Mutating an antibody Fv against a Myxococcales AraC-type domain

The target is an AraC-type arabinose-binding/dimerisation domain-containing protein from Myxococcales.

Target sequence: MTMEIAVLHRAACATVVDYRCRARPGDPAVEERHRDLSLSYVRRGSFGYRSRGAAHELVAGATLVGHAGEAYRCTHDHHGGGDECLSFQFSADALEALGAAPRPWPA

Starting VH and VL, each numbered sequentially: VH: EVQLVESGGGLVQPGGSLRLSCAASGFTISLYGMTWVRQAPGKGLEWIGYIGSYLGRAYYASWAKSRSTISRDTSKNTVYLQMGSLRAEDMAVYYCARELYGNYYELDAWGQGTTVTVSS VL: AIRMTQSPSSFSASTGDRVTITCQASESIYVFLSWYQQKPGKAPKLLIYYASILHSGVPSRFSGSGSGTDFTLTISSLQPEDFATYYCAQDYNYRSRARVFGGGTKVEIK

The predicted pose of the binder on its target:
Amino acid sequence: MTMEIAVLHRAACATVVDYRCRARPGDPAVEERHRDLSLSYVRRGSFGYRSRGAAHELVAGATLVGHAGEAYRCTHDHHGGGDECLSFQFSADALEALGAAPRPWPA
Amino acid sequence: EVQLVESGGGLVQPGGSLRLSCAASGFTISLYGMTWVRQAPGKGLEWIGYIGSYLGRAYYASWAKSRSTISRDTSKNTVYLQMGSLRAEDMAVYYCARELYGNYYELDAWGQGTTVTVSS
Amino acid sequence: AIRMTQSPSSFSASTGDRVTITCQASESIYVFLSWYQQKPGKAPKLLIYYASILHSGVPSRFSGSGSGTDFTLTISSLQPEDFATYYCAQDYNYRSRARVFGGGTKVEIK
């Protein structure tokens, strides 16, 4: 897997990360899982995203919420290859601070 | 120029306690999760616990929970491990390490370790 | 609890050899596996995280692969500085950040 990762900003509650994926059409989809809550924005490119039995095509401008513990797969069969995402990765104890209040999150 | 320097190791008696320090330089500990890991002589690595970046909340391995405290002093950029009721099996090199970032809990910087010897 | 089994526990190799080390989890850990290198008297160093992503500054002769339960660290052409013990680790439990290390694989000079 060819993935380039750069940290753009770091705070106690979250880290802002630039993901650059070089996956190509035909690369095998691998089942993955979100560990921490993340909010990702597709800046360039596209990829397929499958989670909870639903399939989505994420293109530039799309936003993805990664829920802690949620399984997913990324696919590239219908895409020109590669994507660039800006991701806000929240720290685990920031989630606990949020969890001290009512949580409207689906999960 | 990221460095972690553990200190406070040495000879302790069974039933005694230890207080280890991990002084960090080249980064601010309040921006990272911090972890303690130990390694007994000739053995593998064993996770002890972690302290979170935002609230400074500590989490422990089940075996360590009843006798360990992980804390930090952000003004000194230092993380601490206190452990009581020491036994021969606690003889080890104790490392502190920092977490990589975000959704990656991997330990990208480690200190040199400090050795704790438990006498018989 | 998830157990990590590394194999082999040790082996001898020559400079220039292609080296493969395996790590097996007792249940799926998806891609939450990292590889560390430890030389005698030194702290571990992170080599690979997320099963296959090279940490900054790690030579390209190192590569990782696998997902689920079976993972491999490969050194394409062993160098003198690569004789060390290698550990896999999983930290799949996002709530506790609990980590489980494999037992290690010692790579010795033939």

The structures and binding effects described here, however plausible, were computed and not measured.

When VL Y30G and VL D91T were modeled in the first round, the complex was about as stable as before. VL Tyr30 had lain along target Glu31, Glu32 and Arg33, hydrogen bonding to the arginine, and glycine gave all that up. VL Thr91 formed hydrogen bonds to target Arg35, which the aspartate had only grazed, although VH Glu106 lost its salt bridge there. Gains and losses may have canceled, and the starting sequence remained the working design.

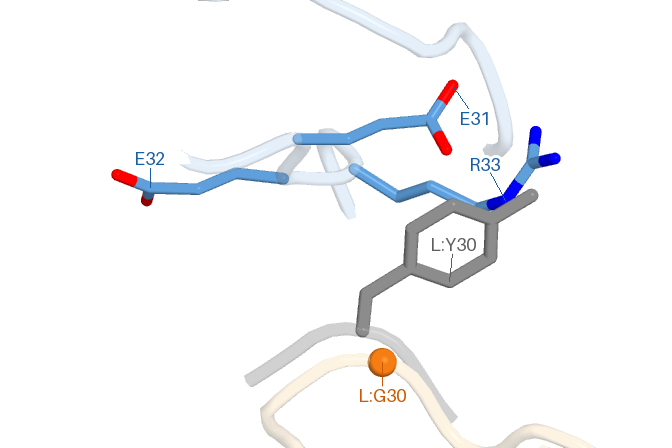
VL Y30G beside target Glu31, Glu32 and Arg33, with the old side chain in gray, the new one in orange and target residues in blue. Each close-up shows one of several predicted models, with close polar atoms joined by dashes; some don't hold up in repeat predictions, and the text doesn't count them.

Introducing VH Y101G and VL F32Y increased predicted affinity. VL Tyr32 kept the phenylalanine's contacts with target Arg33 and Arg35 and added a hydrogen bond to the Arg33 backbone, a plausible source of the gain. VH Gly101 gave up the tyrosine's contacts with target Ile5 and Val7, but may have allowed its loop to settle differently. Both mutations entered the working design.

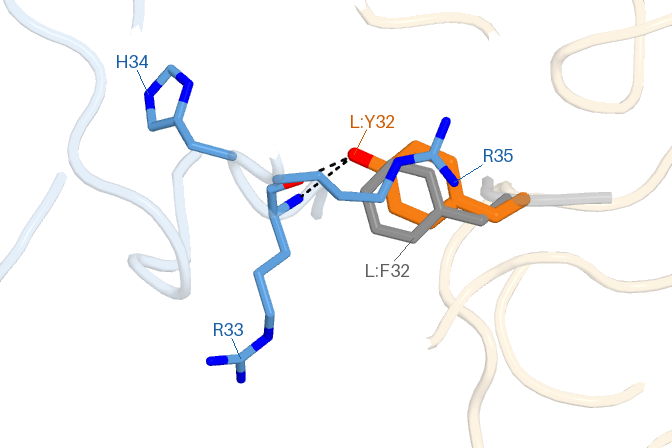
VL F32Y with target Arg33, His34 and Arg35.

Computed against that design, VL Y49V with VL Y94E was strongly negative for binding and was dropped. The variant could not be placed reliably on the target. Framework residue VL Tyr49 had only brushed target Ile5, whereas VL Tyr94 had rested against Arg35, Ala68 and Gly69. Replacing that ring with a negative charge near target Asp36 seems the likelier problem.

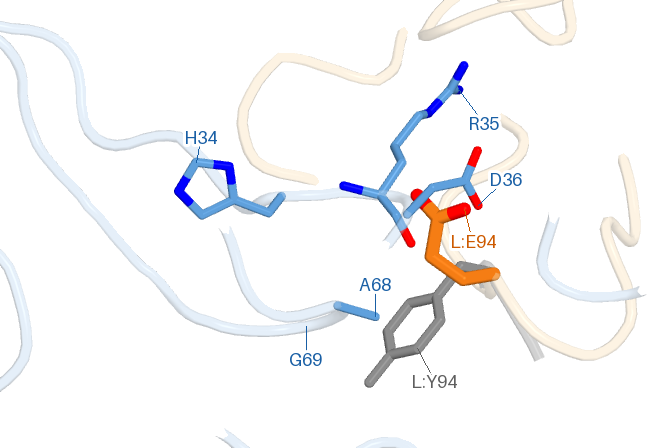
VL Y94E with target Arg35, Asp36, Ala68 and Gly69.

The variant carrying VL Y32F and VL Y92W was predicted to engage the target less strongly, and was discarded. Its binding position was also uncertain. Both tyrosines had hydrogen bonded to target Arg33, so removing their hydroxyls together may have loosened the hold on it. Tryptophan's extra bulk could have contributed too.

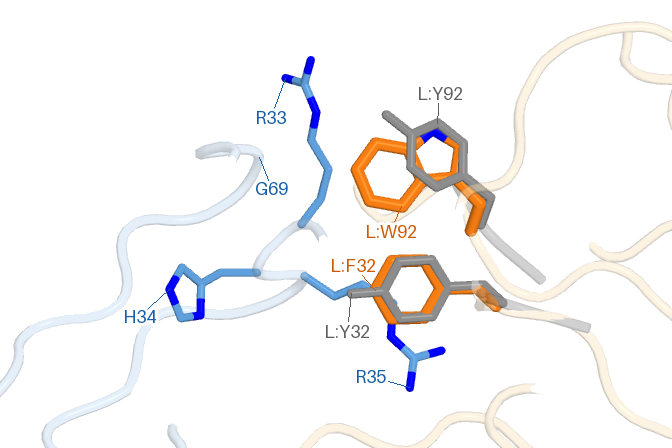
VL Y92W and VL Y32F with target Arg33, His34, Arg35 and Gly69.

With VH Y54F and VL Y30F, the complex was expected to bind about as tightly as the working design, which stayed unchanged. VH Phe54 preserved the contacts with target Ala12, Cys13, Asp93, Ala94 and Ala97, along with a backbone hydrogen bond to Asp93. VL Phe30 still covered target Glu31 to Arg33 but lost its hydrogen bond. Neither hydroxyl appeared essential.

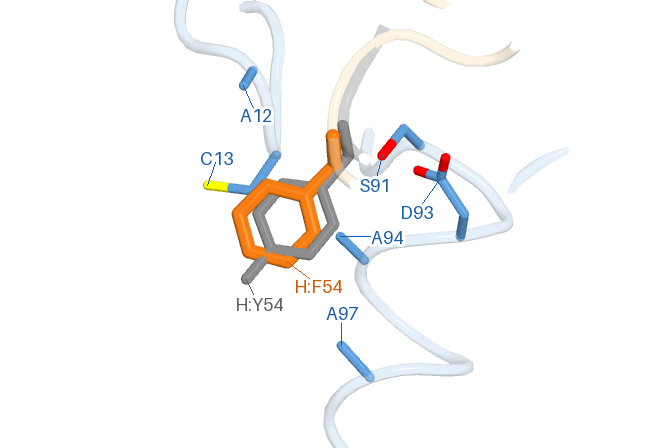
VH Y54F with target Ala12, Cys13, Asp93, Ala94 and Ala97.

Modeling VH N103S with VL Y30F left the stability of the complex essentially unaffected, and neither was kept. VH Ser103 retained the asparagine's backbone hydrogen bonds to target Arg35 and Gln89, and its hydroxyl bonded to Gln89. A small polar residue seemed sufficient there. VL Phe30 again lost only the bond to target Arg33.

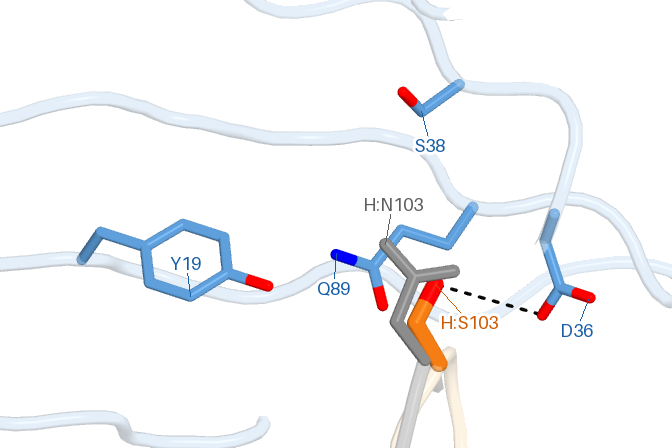
VH N103S with target Tyr19, Asp36 and Gln89.

Introducing VH R57L and VL Y50N left predicted affinity about the same. VH Leu57 traded a salt bridge with target Glu96 for close contact with Asp93 and Glu96 and a backbone hydrogen bond to Asp93. VL Asn50 lost the tyrosine's hydrogen bond and contact with target Glu32, which VL Val31 now touched. These exchanges may have balanced, and the working design stood.

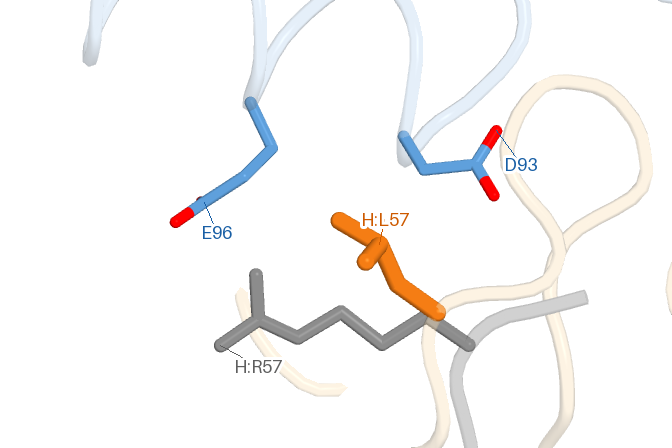
VH R57L with target Asp93 and Glu96.

The computed outcome for VH L55T with VL Y30F was positive for binding. VH Thr55 kept the leucine's backbone hydrogen bond to target Asp93 and its contacts with Asp93 and Ala97, while adding a side-chain bond to Asp93. A short hydroxyl suits an aspartate, which readily accepts hydrogen bonds. VL Phe30 behaved as in its earlier, neutral pairings, making threonine the likelier contributor, though it was never tried alone. Both were carried forward.

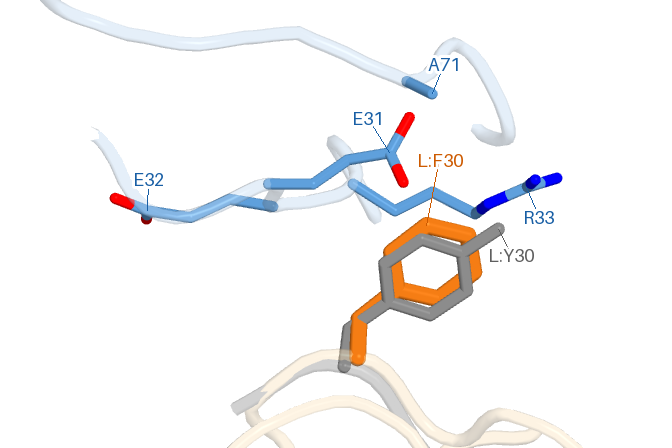
VL Y30F with target Glu31, Glu32 and Arg33.

The VL F30Q and VL S52D variant engaged the target less strongly in the prediction and was set aside. VL Gln30 reached only target Glu31, where the ring had also covered Glu32 and Arg33. VL Asp52 just grazed target Met1, where serine had made no lasting contact. Since glycine at VL 30 had been tolerated in the first round, the lost ring alone does not clearly explain this result.

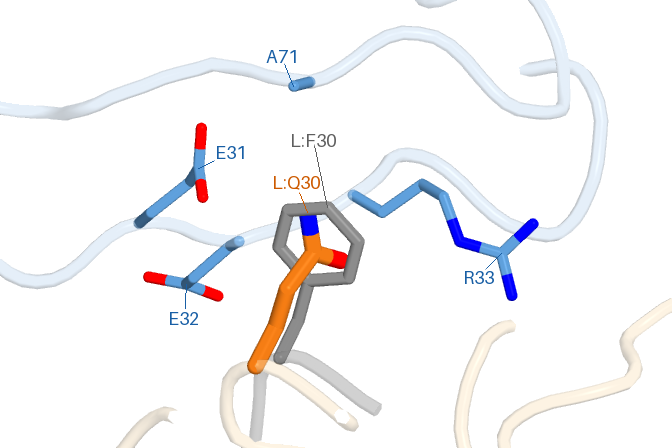
VL F30Q with target Glu31, Glu32 and Arg33.

The complex with VH G33Y and VH Y54F was predicted to bind more tightly. Where glycine had offered no stable contact, VH Tyr33 lay against target Ser91 and Asp93 and hydrogen bonded to both the backbone and side chain of Asp93. VH Ser53 also gained a backbone bond to that aspartate. VH Phe54 simply preserved its predecessor's contacts, so the new tyrosine probably mattered more. Both joined the working design.

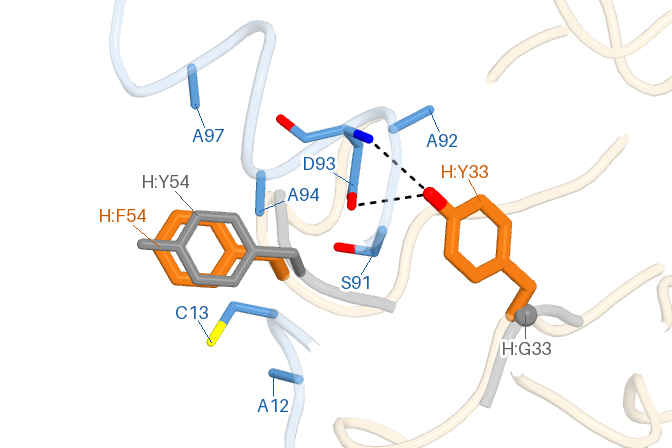
VH Y54F and VH G33Y with target Ala12, Cys13, Ser91, Asp93, Ala94 and Ala97.

When VH L31S and VL V31I were modeled, stability hardly changed, and neither was adopted. VH Ser31 kept the leucine's contact with target Arg10 but lost Ala11, while the larger VL Ile31 sat more firmly against target Glu32. Elsewhere, VH Gly102 gained a hydrogen bond to target Thr15, while VH Asn103 and VL Tyr50 lost theirs to Arg35 and Glu32.

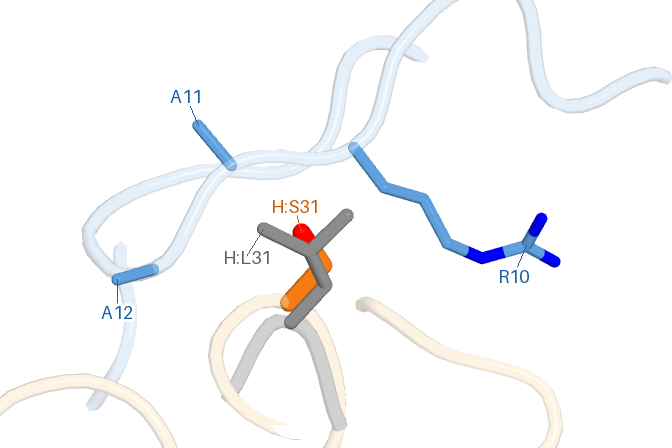
VH L31S with target Arg10, Ala11 and Ala12.

Introducing VH T55R and VL F30Y decreased predicted affinity, so both were rejected. VL Tyr30 recovered its hydrogen bond to target Arg33. VH Arg55 touched target Asp93 and Ala97, but lost the threonine's side-chain bond and formed no salt bridge in its place. VH Tyr33 also lost its bond to the Asp93 side chain. The long arginine may have disturbed this cluster despite its complementary charge.

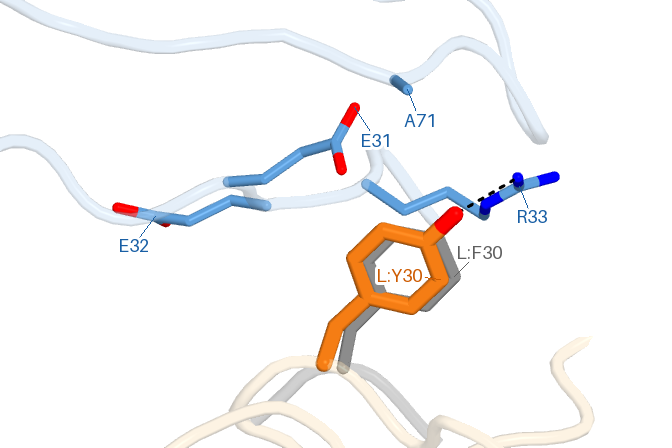
VL F30Y with target Glu31, Glu32 and Arg33.

Computed against the working design, VH E106D with VL R95P was positive for binding, and both were kept. Neither acid at VH 106 made a persistent target contact, nor had VL Arg95. VL Pro95, however, nestled against target Pro102 and Pro104, and VL Tyr32 and Tyr92 gained contact with target Trp105. Proline's rigid, nonpolar ring plausibly suits this loop, though an indirect effect of VH Asp106 cannot be excluded.

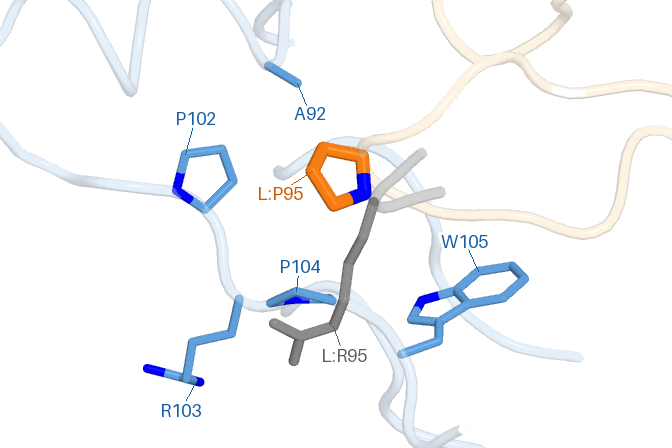
VL R95P with target Pro102, Arg103, Pro104 and Trp105.

The VH Y104L and VL Y49D variant was predicted to engage the target about as strongly as the working design, and was not retained. VH Leu104 still touched target Ile5 but lost the tyrosine's contact and hydrogen bond with Tyr19. VL Asp49 gave up only a faint contact with target Ile5, which VL Tyr50 now reached. Keeping Ile5 covered may have been enough.

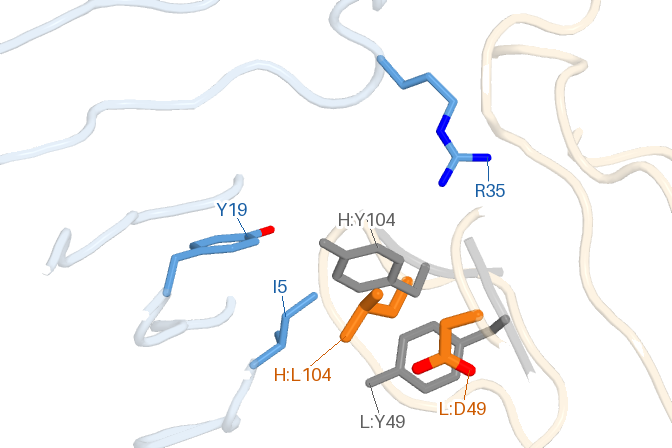
VH Y104L and VL Y49D with target Ile5, Tyr19 and Arg35.

With VH Y32Q and VH Y104V, the modeled complex bound far less tightly, and the pair was dropped. The binder shifted on the target. VH Gln32 lost the tyrosine's hydrogen bond and contact with target Arg10, while VH Val104 left Ile5 and Tyr19 and touched Arg10 instead. Valine may be too short to do what leucine did, but the loss at VH 32 could matter as much.

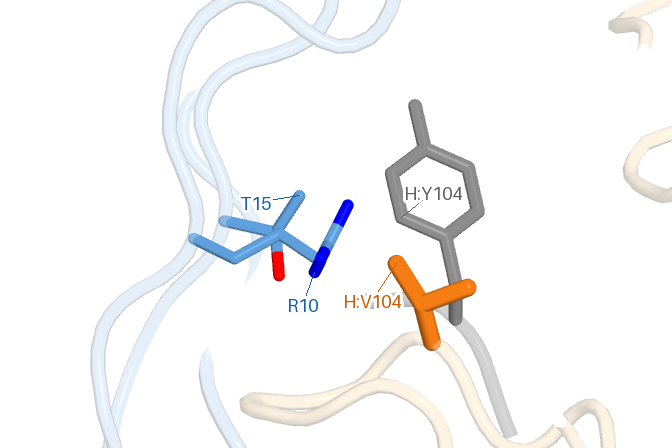
VH Y104V with target Arg10 and Thr15, with the old binder laid onto the new pose.

When VH G101E and VH N103T were modeled, the complex was greatly destabilized, and neither was kept. VH Glu101, like glycine, only skimmed target Arg10. VH Thr103 touched target Gln89 but lost the asparagine's hydrogen bonds to Asp36 and Gln89, and VH Tyr32 lost its bond to Arg10. Since serine had been tolerated at VH 103, threonine's branching or the added charge at VH 101 may have upset the loop.

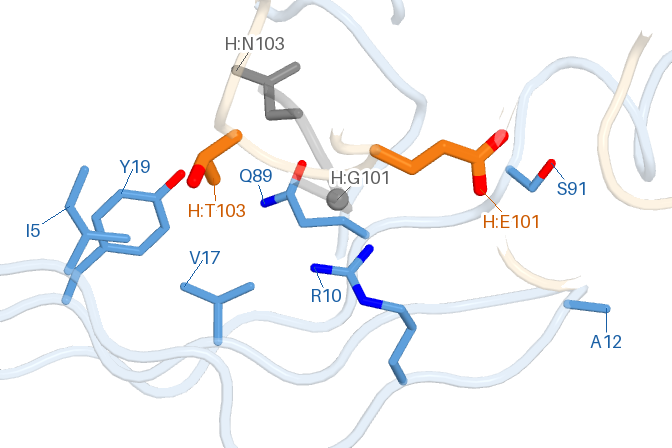
VH N103T and VH G101E with target Ile5, Arg10, Tyr19 and Gln89.

The best design overall carried VH G33Y, Y54F, L55T, Y101G and E106D, together with VL Y30F, F32Y and R95P. Its predicted binding was far better than that of the start, and its interface was modeled with confidence.

Final design: VH: EVQLVESGGGLVQPGGSLRLSCAASGFTISLYYMTWVRQAPGKGLEWIGYIGSFTGRAYYASWAKSRSTISRDTSKNTVYLQMGSLRAEDMAVYYCARELGGNYYDLDAWGQGTTVTVSS VL: AIRMTQSPSSFSASTGDRVTITCQASESIFVYLSWYQQKPGKAPKLLIYYASILHSGVPSRFSGSGSGTDFTLTISSLQPEDFATYYCAQDYNYPSRARVFGGGTKVEIK

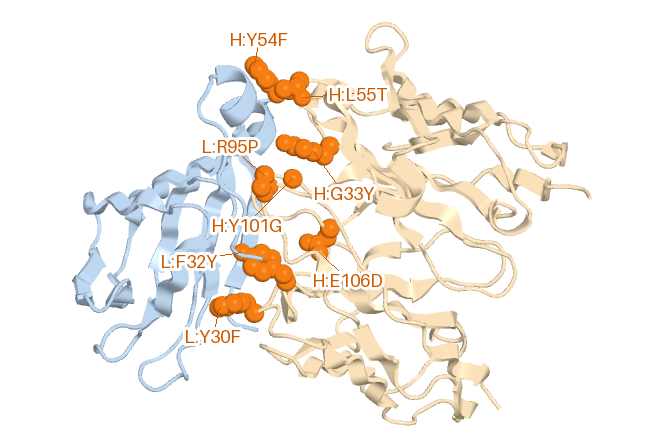
The final complex, with the target in pale blue, the binder in pale orange and the side chains that differ from the start as orange spheres.

Taken together, the predictions favor surrounding target Asp93 with hydroxyl donors, supplied by tyrosine at VH 33 and threonine at VH 55, with an aromatic ring at VH 54 over the nearby alanines and Cys13. Around target Arg33, Arg35 and Trp105, they favor tyrosines at VL 32, 92 and 94, with VL Asp91 pairing with Arg35 and proline at VL 95 meeting the target's prolines. On the remaining surface, they favor tyrosine at VH 32 against target Arg10, tyrosine or leucine at VH 104 against Ile5, and asparagine or serine at VH 103 near Gln89.

Because mutations came in pairs, the warnings are provisional. The predictions argue against glutamate at VL 94 or VH 101, arginine at VH 55, the branched valine at VH 104 or threonine at VH 103, and glutamine at VL 30 together with aspartate at VL 52. They also discourage replacing VH Tyr32 or removing both VL tyrosine hydroxyls that hold target Arg33.